Researcher: The target is a GIY-YIG nuclease family protein from Eubacteriales: MTERQKQLRDAYKAMKPPMGVYIFECLPTGKAYLGAAQDLRGRMNGTRFKLESGFYPCKSLLADWKQYGSEQFRIEVLETLAYDEKDEARTDYREDLEALRDLIAERYPEHEFLRT

The starting nanobody, numbered sequentially, is: QVQLQESGGGLVQAGGSLRLSCAASGRTSGIIVMGWFRQAPGKEREFVAAINLKGGHTKYVDSVKGRFTISRDNSKNTVYLEMNSLKPEDTAVYYCGAIVRREGVSEKNDMKEYWGQGTQVTVSS

Predicted structure:
């Protein structure tokens, strides 16, 4: 593989970050904050940044974050959703992602959805 | 819309000091928070420090309190991270981040984060 070919593959991979469903679970209360994102790591990093800064829209999550601290949360990817390899032009997976999130939510009796 | 450029990384001996800078450019009027995250090889990106640009309130991860100081120069949309008493476990790529409040029709109180490309900090024992 040439250096140019490697650079093109790396750029292509960056255009399709892993997508799926993630959780911020407050362990002391058992409450699950579930989200779906087409860029899982970007969304999870951004969510942590906003929470640490005191500027997150989900008031329940922000309150738990302030009360218990980040160390009391389980922060994980729960499931990934594969891109449609046969339709490389497709750029919007919101409906699929939210359907997966809704299915996973059945496992969490107390949950709240984060913005997709 | 917002571009972040880190500088100031490098190689330093344990116990040493470095000062990182992050300059924001582009549509900077909506930036409400700037801060630093770091990522060591094979690990998740972790929060280091943040500063609220309106009130100047700061927050730090416990492992850096007393050693790191975040500060700002709002006239240049630049924040700094002064890192003292550096330890080998501080070795990481340090990323500048900014939170921008976006206002638009139908998108209420939306906030978008932007990241720089990172600057390497290596602390040798």
């Amino acid at each position: 593989m040439t250096e140019r070919q490697k650079q093109l593959r790396d750029a292509y991979k960056a255009m399709k970050p892993p997508m799926g469903v993630y959780i911020f679970e407050c362990l002391p209360t058992g409450k699950a904050y579930l989200g779906a994102a087409q860029d899982l790591r970007g969304r999870m990093n951004g969510t942590r940044f906003k929470l640490e800064s005191g500027f997150y829209p989900c008031k329940s999550l922000l309150a738990d974050w302030k009360q218990y601290g980040s160390e009391q949360f389980r922060i994980e990817v729960l499931e990934t959703l594969a891109y449609d390899e046969k339709d490389e032009a497709r750029t919007d997976y919101r409906e699929d992602l939210e359907a997966l999130r809704d299915l996973i939510a059945e496992r969490y009796p107390e949950h709240e959805f984060l913005r997709t | 819309q917002v571009q972040l450029q880190e500088s100031g990384g490098g190689l330093v001996q344990a116990g040493g000091s470095l000062r990182l800078s992050c300059a924001a450019s582009g549509r900077t009027s909506g930036i409400i928070v700037m801060g630093w995250f770091r990522q060591a090889p094979g690990k998740e990106r972790e929060f280091v420090a943040a500063i609220n640009l309106k009130g100047g309130h700061t927050k730090y991860v416990d492992s850096v309190k007393g050693r790191f100081t975040i500060s700002r120069d709002n006239s240049k949309n630049t924040v700094y991270l002064e890192m003292n008493s550096l330890k080998p476990e501080d070795t990481a790529v340090y990323y500048c981040g900014a939170i921008v409040r976006r206002e638009g029709v139908s998108e209420k109180n939306d906030m978008k984060e932007y990241w720089g490309q990172g600057t390497q900090v290596t602390v040798s024992s």

Modeller: Every structure and binding outcome here is a prediction, with no measurement behind it.

Researcher: Binder V33 touches target F49, S53 and F55, G35 grazes F49, and I99 meets F49 and K50. How does V33L/G35F/I99P change binding?

Modeller: It erodes predicted binding severely, leaving no reliable pose. Crowding around target F49 or proline's rigid backbone could be responsible.

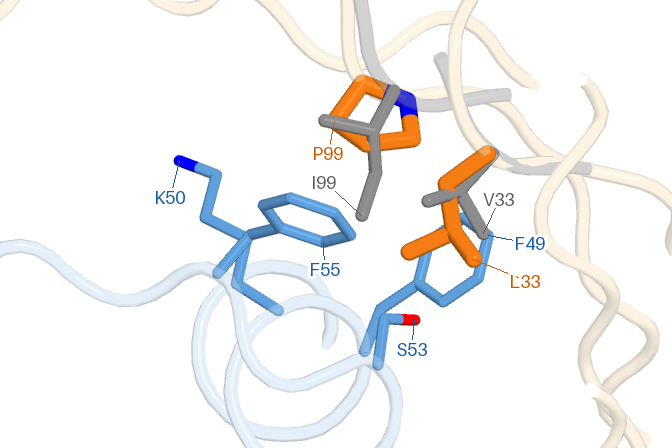
V33L and I99P overlaid on the parent pose near target F49, K50, S53 and F55, with old side chains gray, new ones orange and target residues blue. These views use one predicted model apiece and draw its polar contacts as dashes; the discussion ignores those that don't recur across predictions.

Researcher: Binder I32 rests on target F55, A50 brushes F49 and S53, and G97 brushes F49. Would binding be better or worse after I32V/A50Q/G97F?

Modeller: Far worse, the prediction says, with no dependable placement. Glutamine and phenylalanine may overfill the space beside target F49.

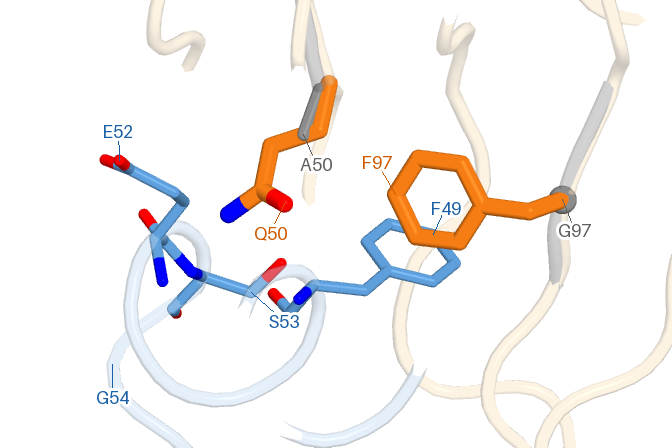
A50Q and G97F overlaid on the parent pose near target F49 and S53.

Researcher: Binder V33 and I99 share target F49. How's binding affected by V33P/I99V?

Modeller: Very negatively, as modelled. Valine keeps target F49 and K50, but proline reaches only F49, losing S53 and F55. Losing that aromatic contact with F55 may matter.

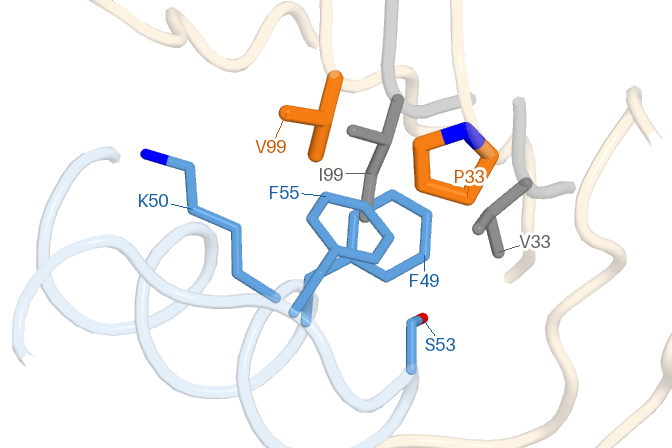
V33P and I99V beside target F49, K50, S53 and F55.

Researcher: Binder K59 forms a salt bridge with target E52, and G97 borders F49. Would K59N/G97I be a stronger or weaker candidate?

Modeller: Much weaker, with no credible pose predicted. Asparagine removes the charge pairing and isoleucine adds bulk, so either could be responsible.

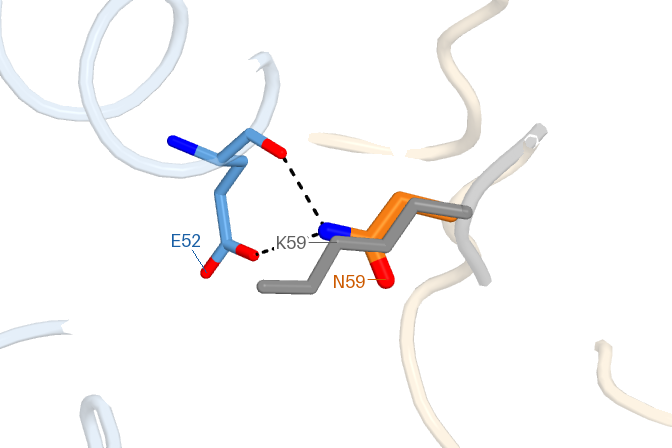
K59N beside target E52.

Researcher: Binder I99 contacts target F49 and K50, while S106 and K108 have no steady partner. Does I99L/S106T/K108L strengthen the hold?

Modeller: Yes, it strengthens predicted binding, and this becomes the parent sequence. L99 keeps the same partners, T106 stays free, and L108 reaches target F55. That added hydrophobic contact may help, though no swap is isolated.

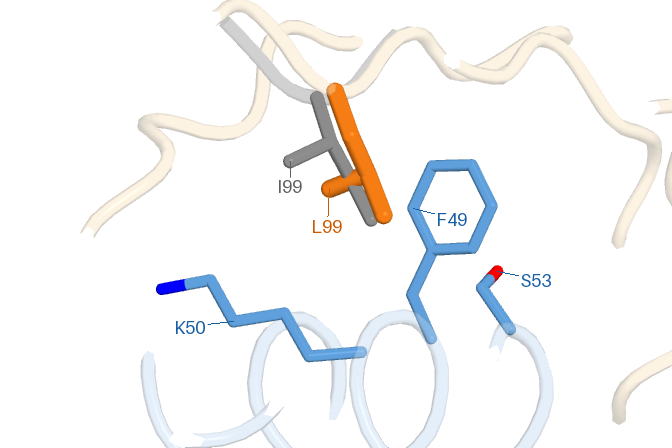
I99L beside target F49, K50 and S53.

Researcher: Binder G97 skirts target F49, and N109 lies against P57. What does G97Y/N109L do to binding?

Modeller: It sharply erodes predicted binding, and the placement becomes uncertain. I suspect tyrosine cannot fit where glycine had no side chain.

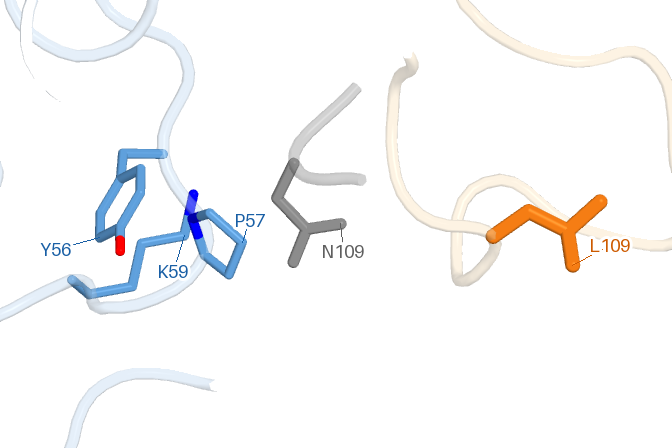
N109L overlaid on the parent pose near target Y56, P57 and K59.

Researcher: Binder G55 has no steady contact, while M111 touches target F55 and hydrogen-bonds to K50 through its backbone. Better or worse after G55E/M111I?

Modeller: Better, by prediction, so this is the new parent sequence. I111 keeps both interactions and E55 finds no partner. Binder L108 loses target F55, and binder D110 loses a salt bridge to R115, so the contacts don't explain the gain.

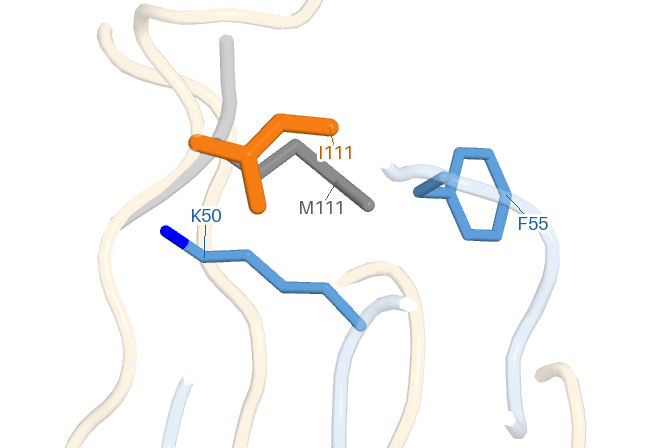
M111I beside target K50 and F55.

Researcher: Binder L108 now lacks a steady partner, and E113 touches target G46 and pairs with K50. How's binding affected by L108W/E113Y?

Modeller: Very negatively, in the model. W108 stays free. Y113 hydrogen-bonds to the backbone of target G42 and R43 and leans on G42, G46 and K50, which apparently cannot make up for the lost salt bridge.

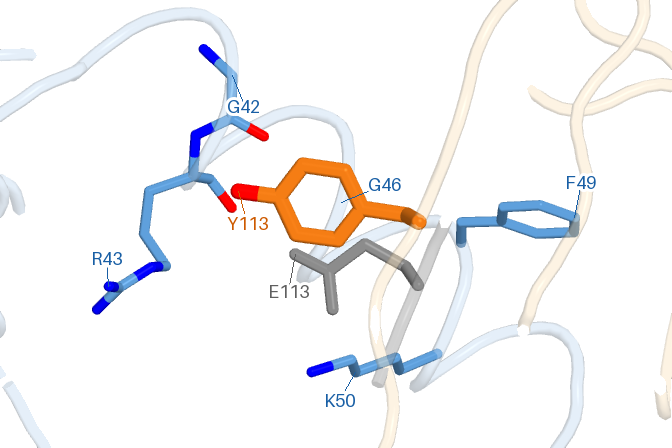
E113Y beside target G42, R43, G46 and K50.

Researcher: Binder G97 grazes target F49, L99 meets F49 and K50, and N109 brushes P57 and R115. Is G97L/L99F/N109A a stronger or weaker candidate?

Modeller: Far weaker, it seems, with no trustworthy pose computed. Enlarging two neighbours of target F49 probably crowds it.

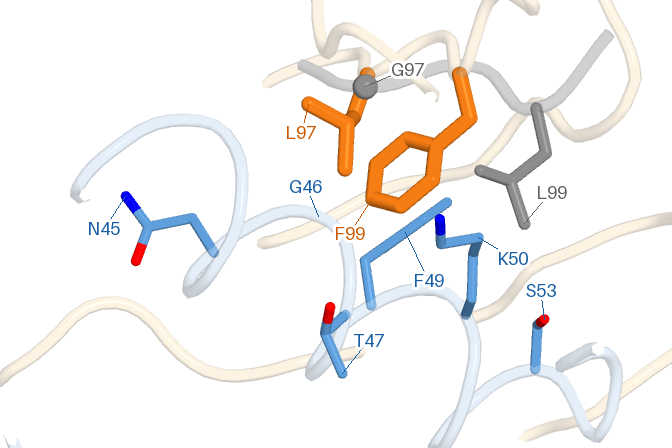
L99F and G97L near target G46, F49 and K50.

Researcher: Binder L99 and E113 both contact target K50. Does L99I/E113Y strengthen the hold?

Modeller: No, predicted binding gets much weaker, with no settled pose. Isoleucine was compatible with the starting pose, so suspicion falls again on removing the glutamate's charge.

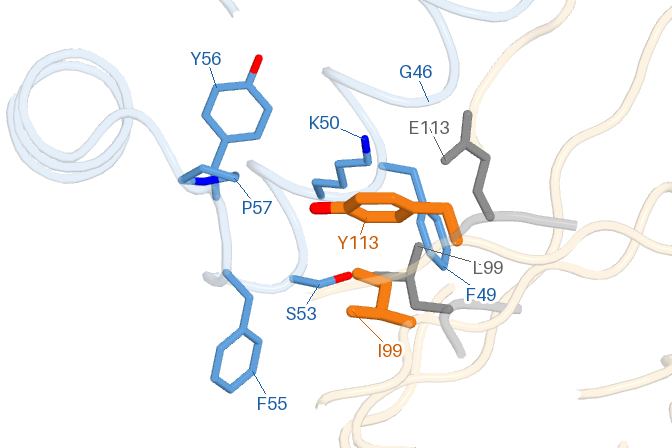
E113Y and L99I near target G46, F49 and K50.

Researcher: Binder M34 and G35 only skim target F49. How does M34L/G35I change binding?

Modeller: It erodes predicted binding greatly, leaving no convincing pose. Like phenylalanine earlier, isoleucine may be too large for position 35.

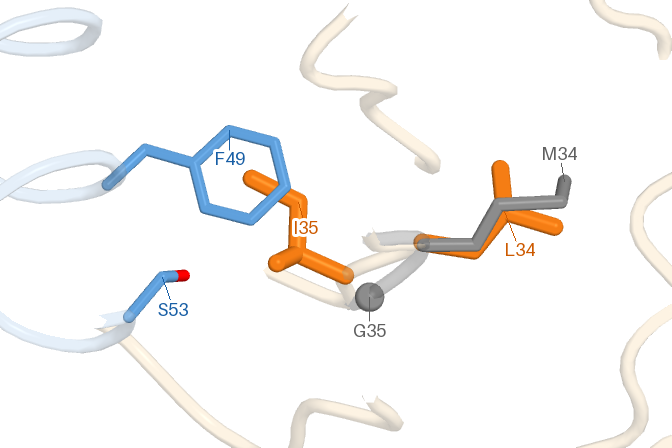
G35I and M34L overlaid on the parent pose near target F49 and S53.

Researcher: Binder G97 borders target F49, and L99 sits against F49 and K50. Better or worse after G97W/L99M?

Modeller: Far worse, apparently, as no reliable complex is predicted. Tryptophan is the likelier culprit, fitting the pattern of bulk at 97.

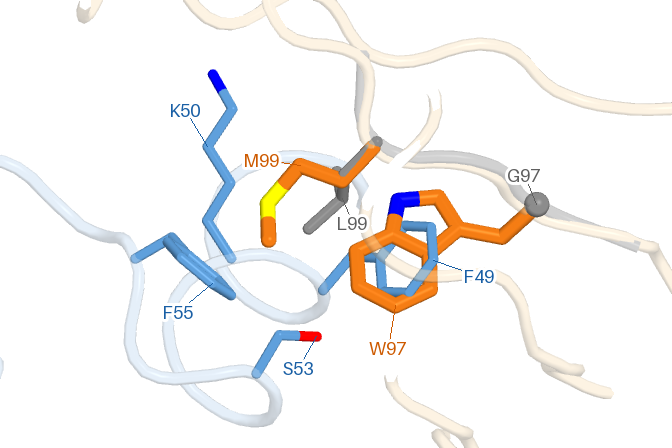
L99M and G97W overlaid on the parent pose near target F49 and K50.

Researcher: Binder V33 touches target F49, S53 and F55, and K54 has no steady contact. How's binding affected by V33A/K54V?

Modeller: Positively, the prediction says, and this becomes the parent sequence. A33 keeps only target F55, which V54 now joins. Binder F37 gains target N45, F47 gains R48, and N52 hydrogen-bonds to the S53 backbone. Alanine may let the surfaces settle closer, though valine could equally deserve credit.

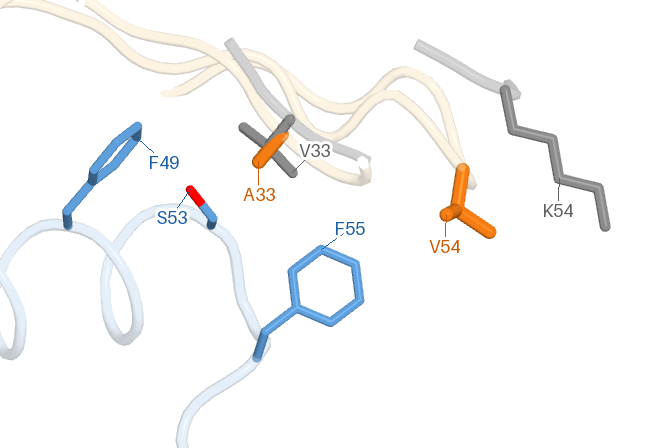
V33A and K54V beside target F49, S53 and F55.

Researcher: Binder K59 pairs with target E52, and N109 contacts P57 and R115. Is K59R/N109L a stronger or weaker candidate?

Modeller: Neither; it seems equivalent in the model, so the parent sequence stays. R59 touches target E52 without the salt bridge, and L109 keeps only P57. Binder L108 loses target P57, and E113 loses G46. This tolerance suggests G97Y drove the earlier loss with N109L.

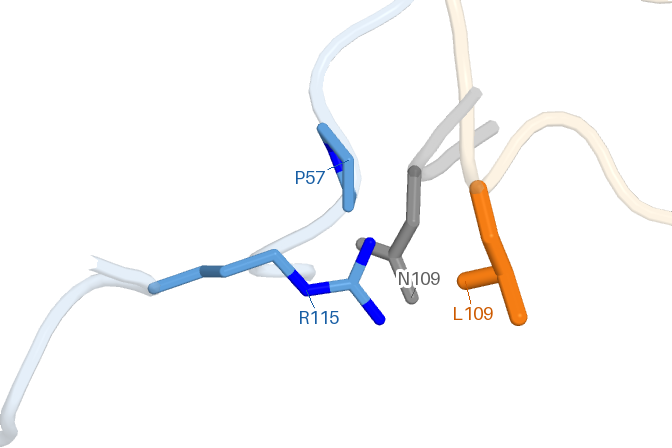
N109L beside target P57 and R115.

Researcher: Binder I32 rests on target F55, and L108 now covers F55 and P57. Does I32V/L108T strengthen the hold?

Modeller: No, predicted binding stays roughly where it was, and neither swap is kept. V32 retains target F55, while T108 only grazes F55, P57 and target K59. Binder V54 loses F55, and I111 loses its packing against K50. This edge appears forgiving.

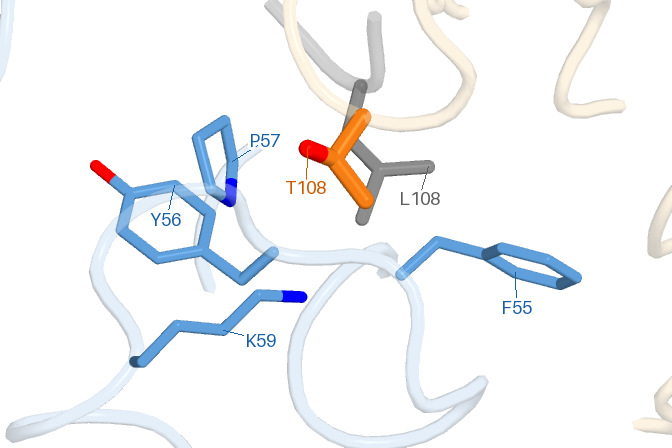
L108T beside target F55, P57 and K59.

Researcher: Binder N52 touches target F55 and hydrogen-bonds to the S53 backbone, and G97 borders F49. How does N52G/G97N change binding?

Modeller: It erodes predicted binding severely, with no dependable pose. Glycine gives up the side chain at 52, and even asparagine may crowd 97.

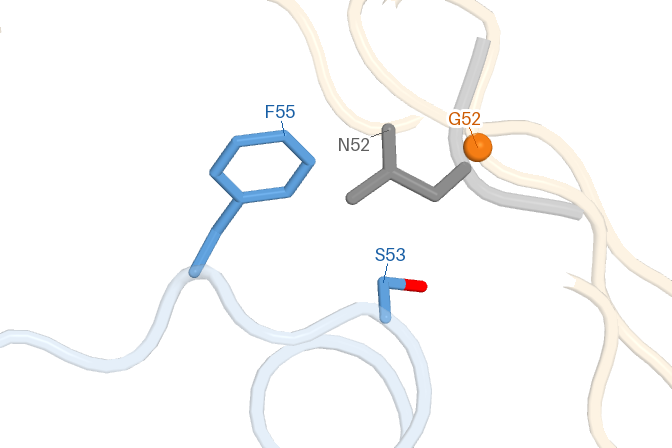
N52G overlaid on the parent pose near target S53 and F55.

Researcher: Which design is best overall?

Modeller: The parent sequence carrying V33A/K54V/G55E/I99L/S106T/K108L/M111I, predicted to bind far better than the start, with a confidently modelled interface: QVQLQESGGGLVQAGGSLRLSCAASGRTSGIIAMGWFRQAPGKEREFVAAINLVEGHTKYVDSVKGRFTISRDNSKNTVYLEMNSLKPEDTAVYYCGALVRREGVTELNDIKEYWGQGTQVTVSS

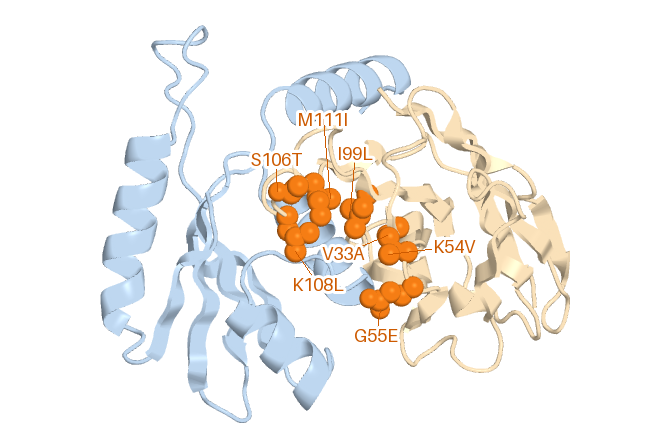
The final complex, target pale blue and binder pale orange, with changed side chains as orange spheres.

Researcher: What does this target want from a binder?

Modeller: The predictions favor hydrophobic cover for two target phenylalanines. Helical F49 is met by binder F37, L99 and W115, and loop residue F55 by the small or aliphatic I32, A33, V54, L108 and I111. Binder framework residue F47 lies against target R48 and E52.

Around that core, they favor complementary charges: binder E44 with target R41, binder K59 with target E52, and binder E113 with target K50. Binder N52 and the I111 backbone add hydrogen bonds to target S53 and K50.

They favor keeping glycine at binder 35 and 97, probably to leave room for F49. Every replacement there accompanies a large predicted loss, although always alongside other swaps. Proline at 33 or 99 and tyrosine at 113 also look best avoided, while positions 32, 108 and 109 seem to tolerate modest changes.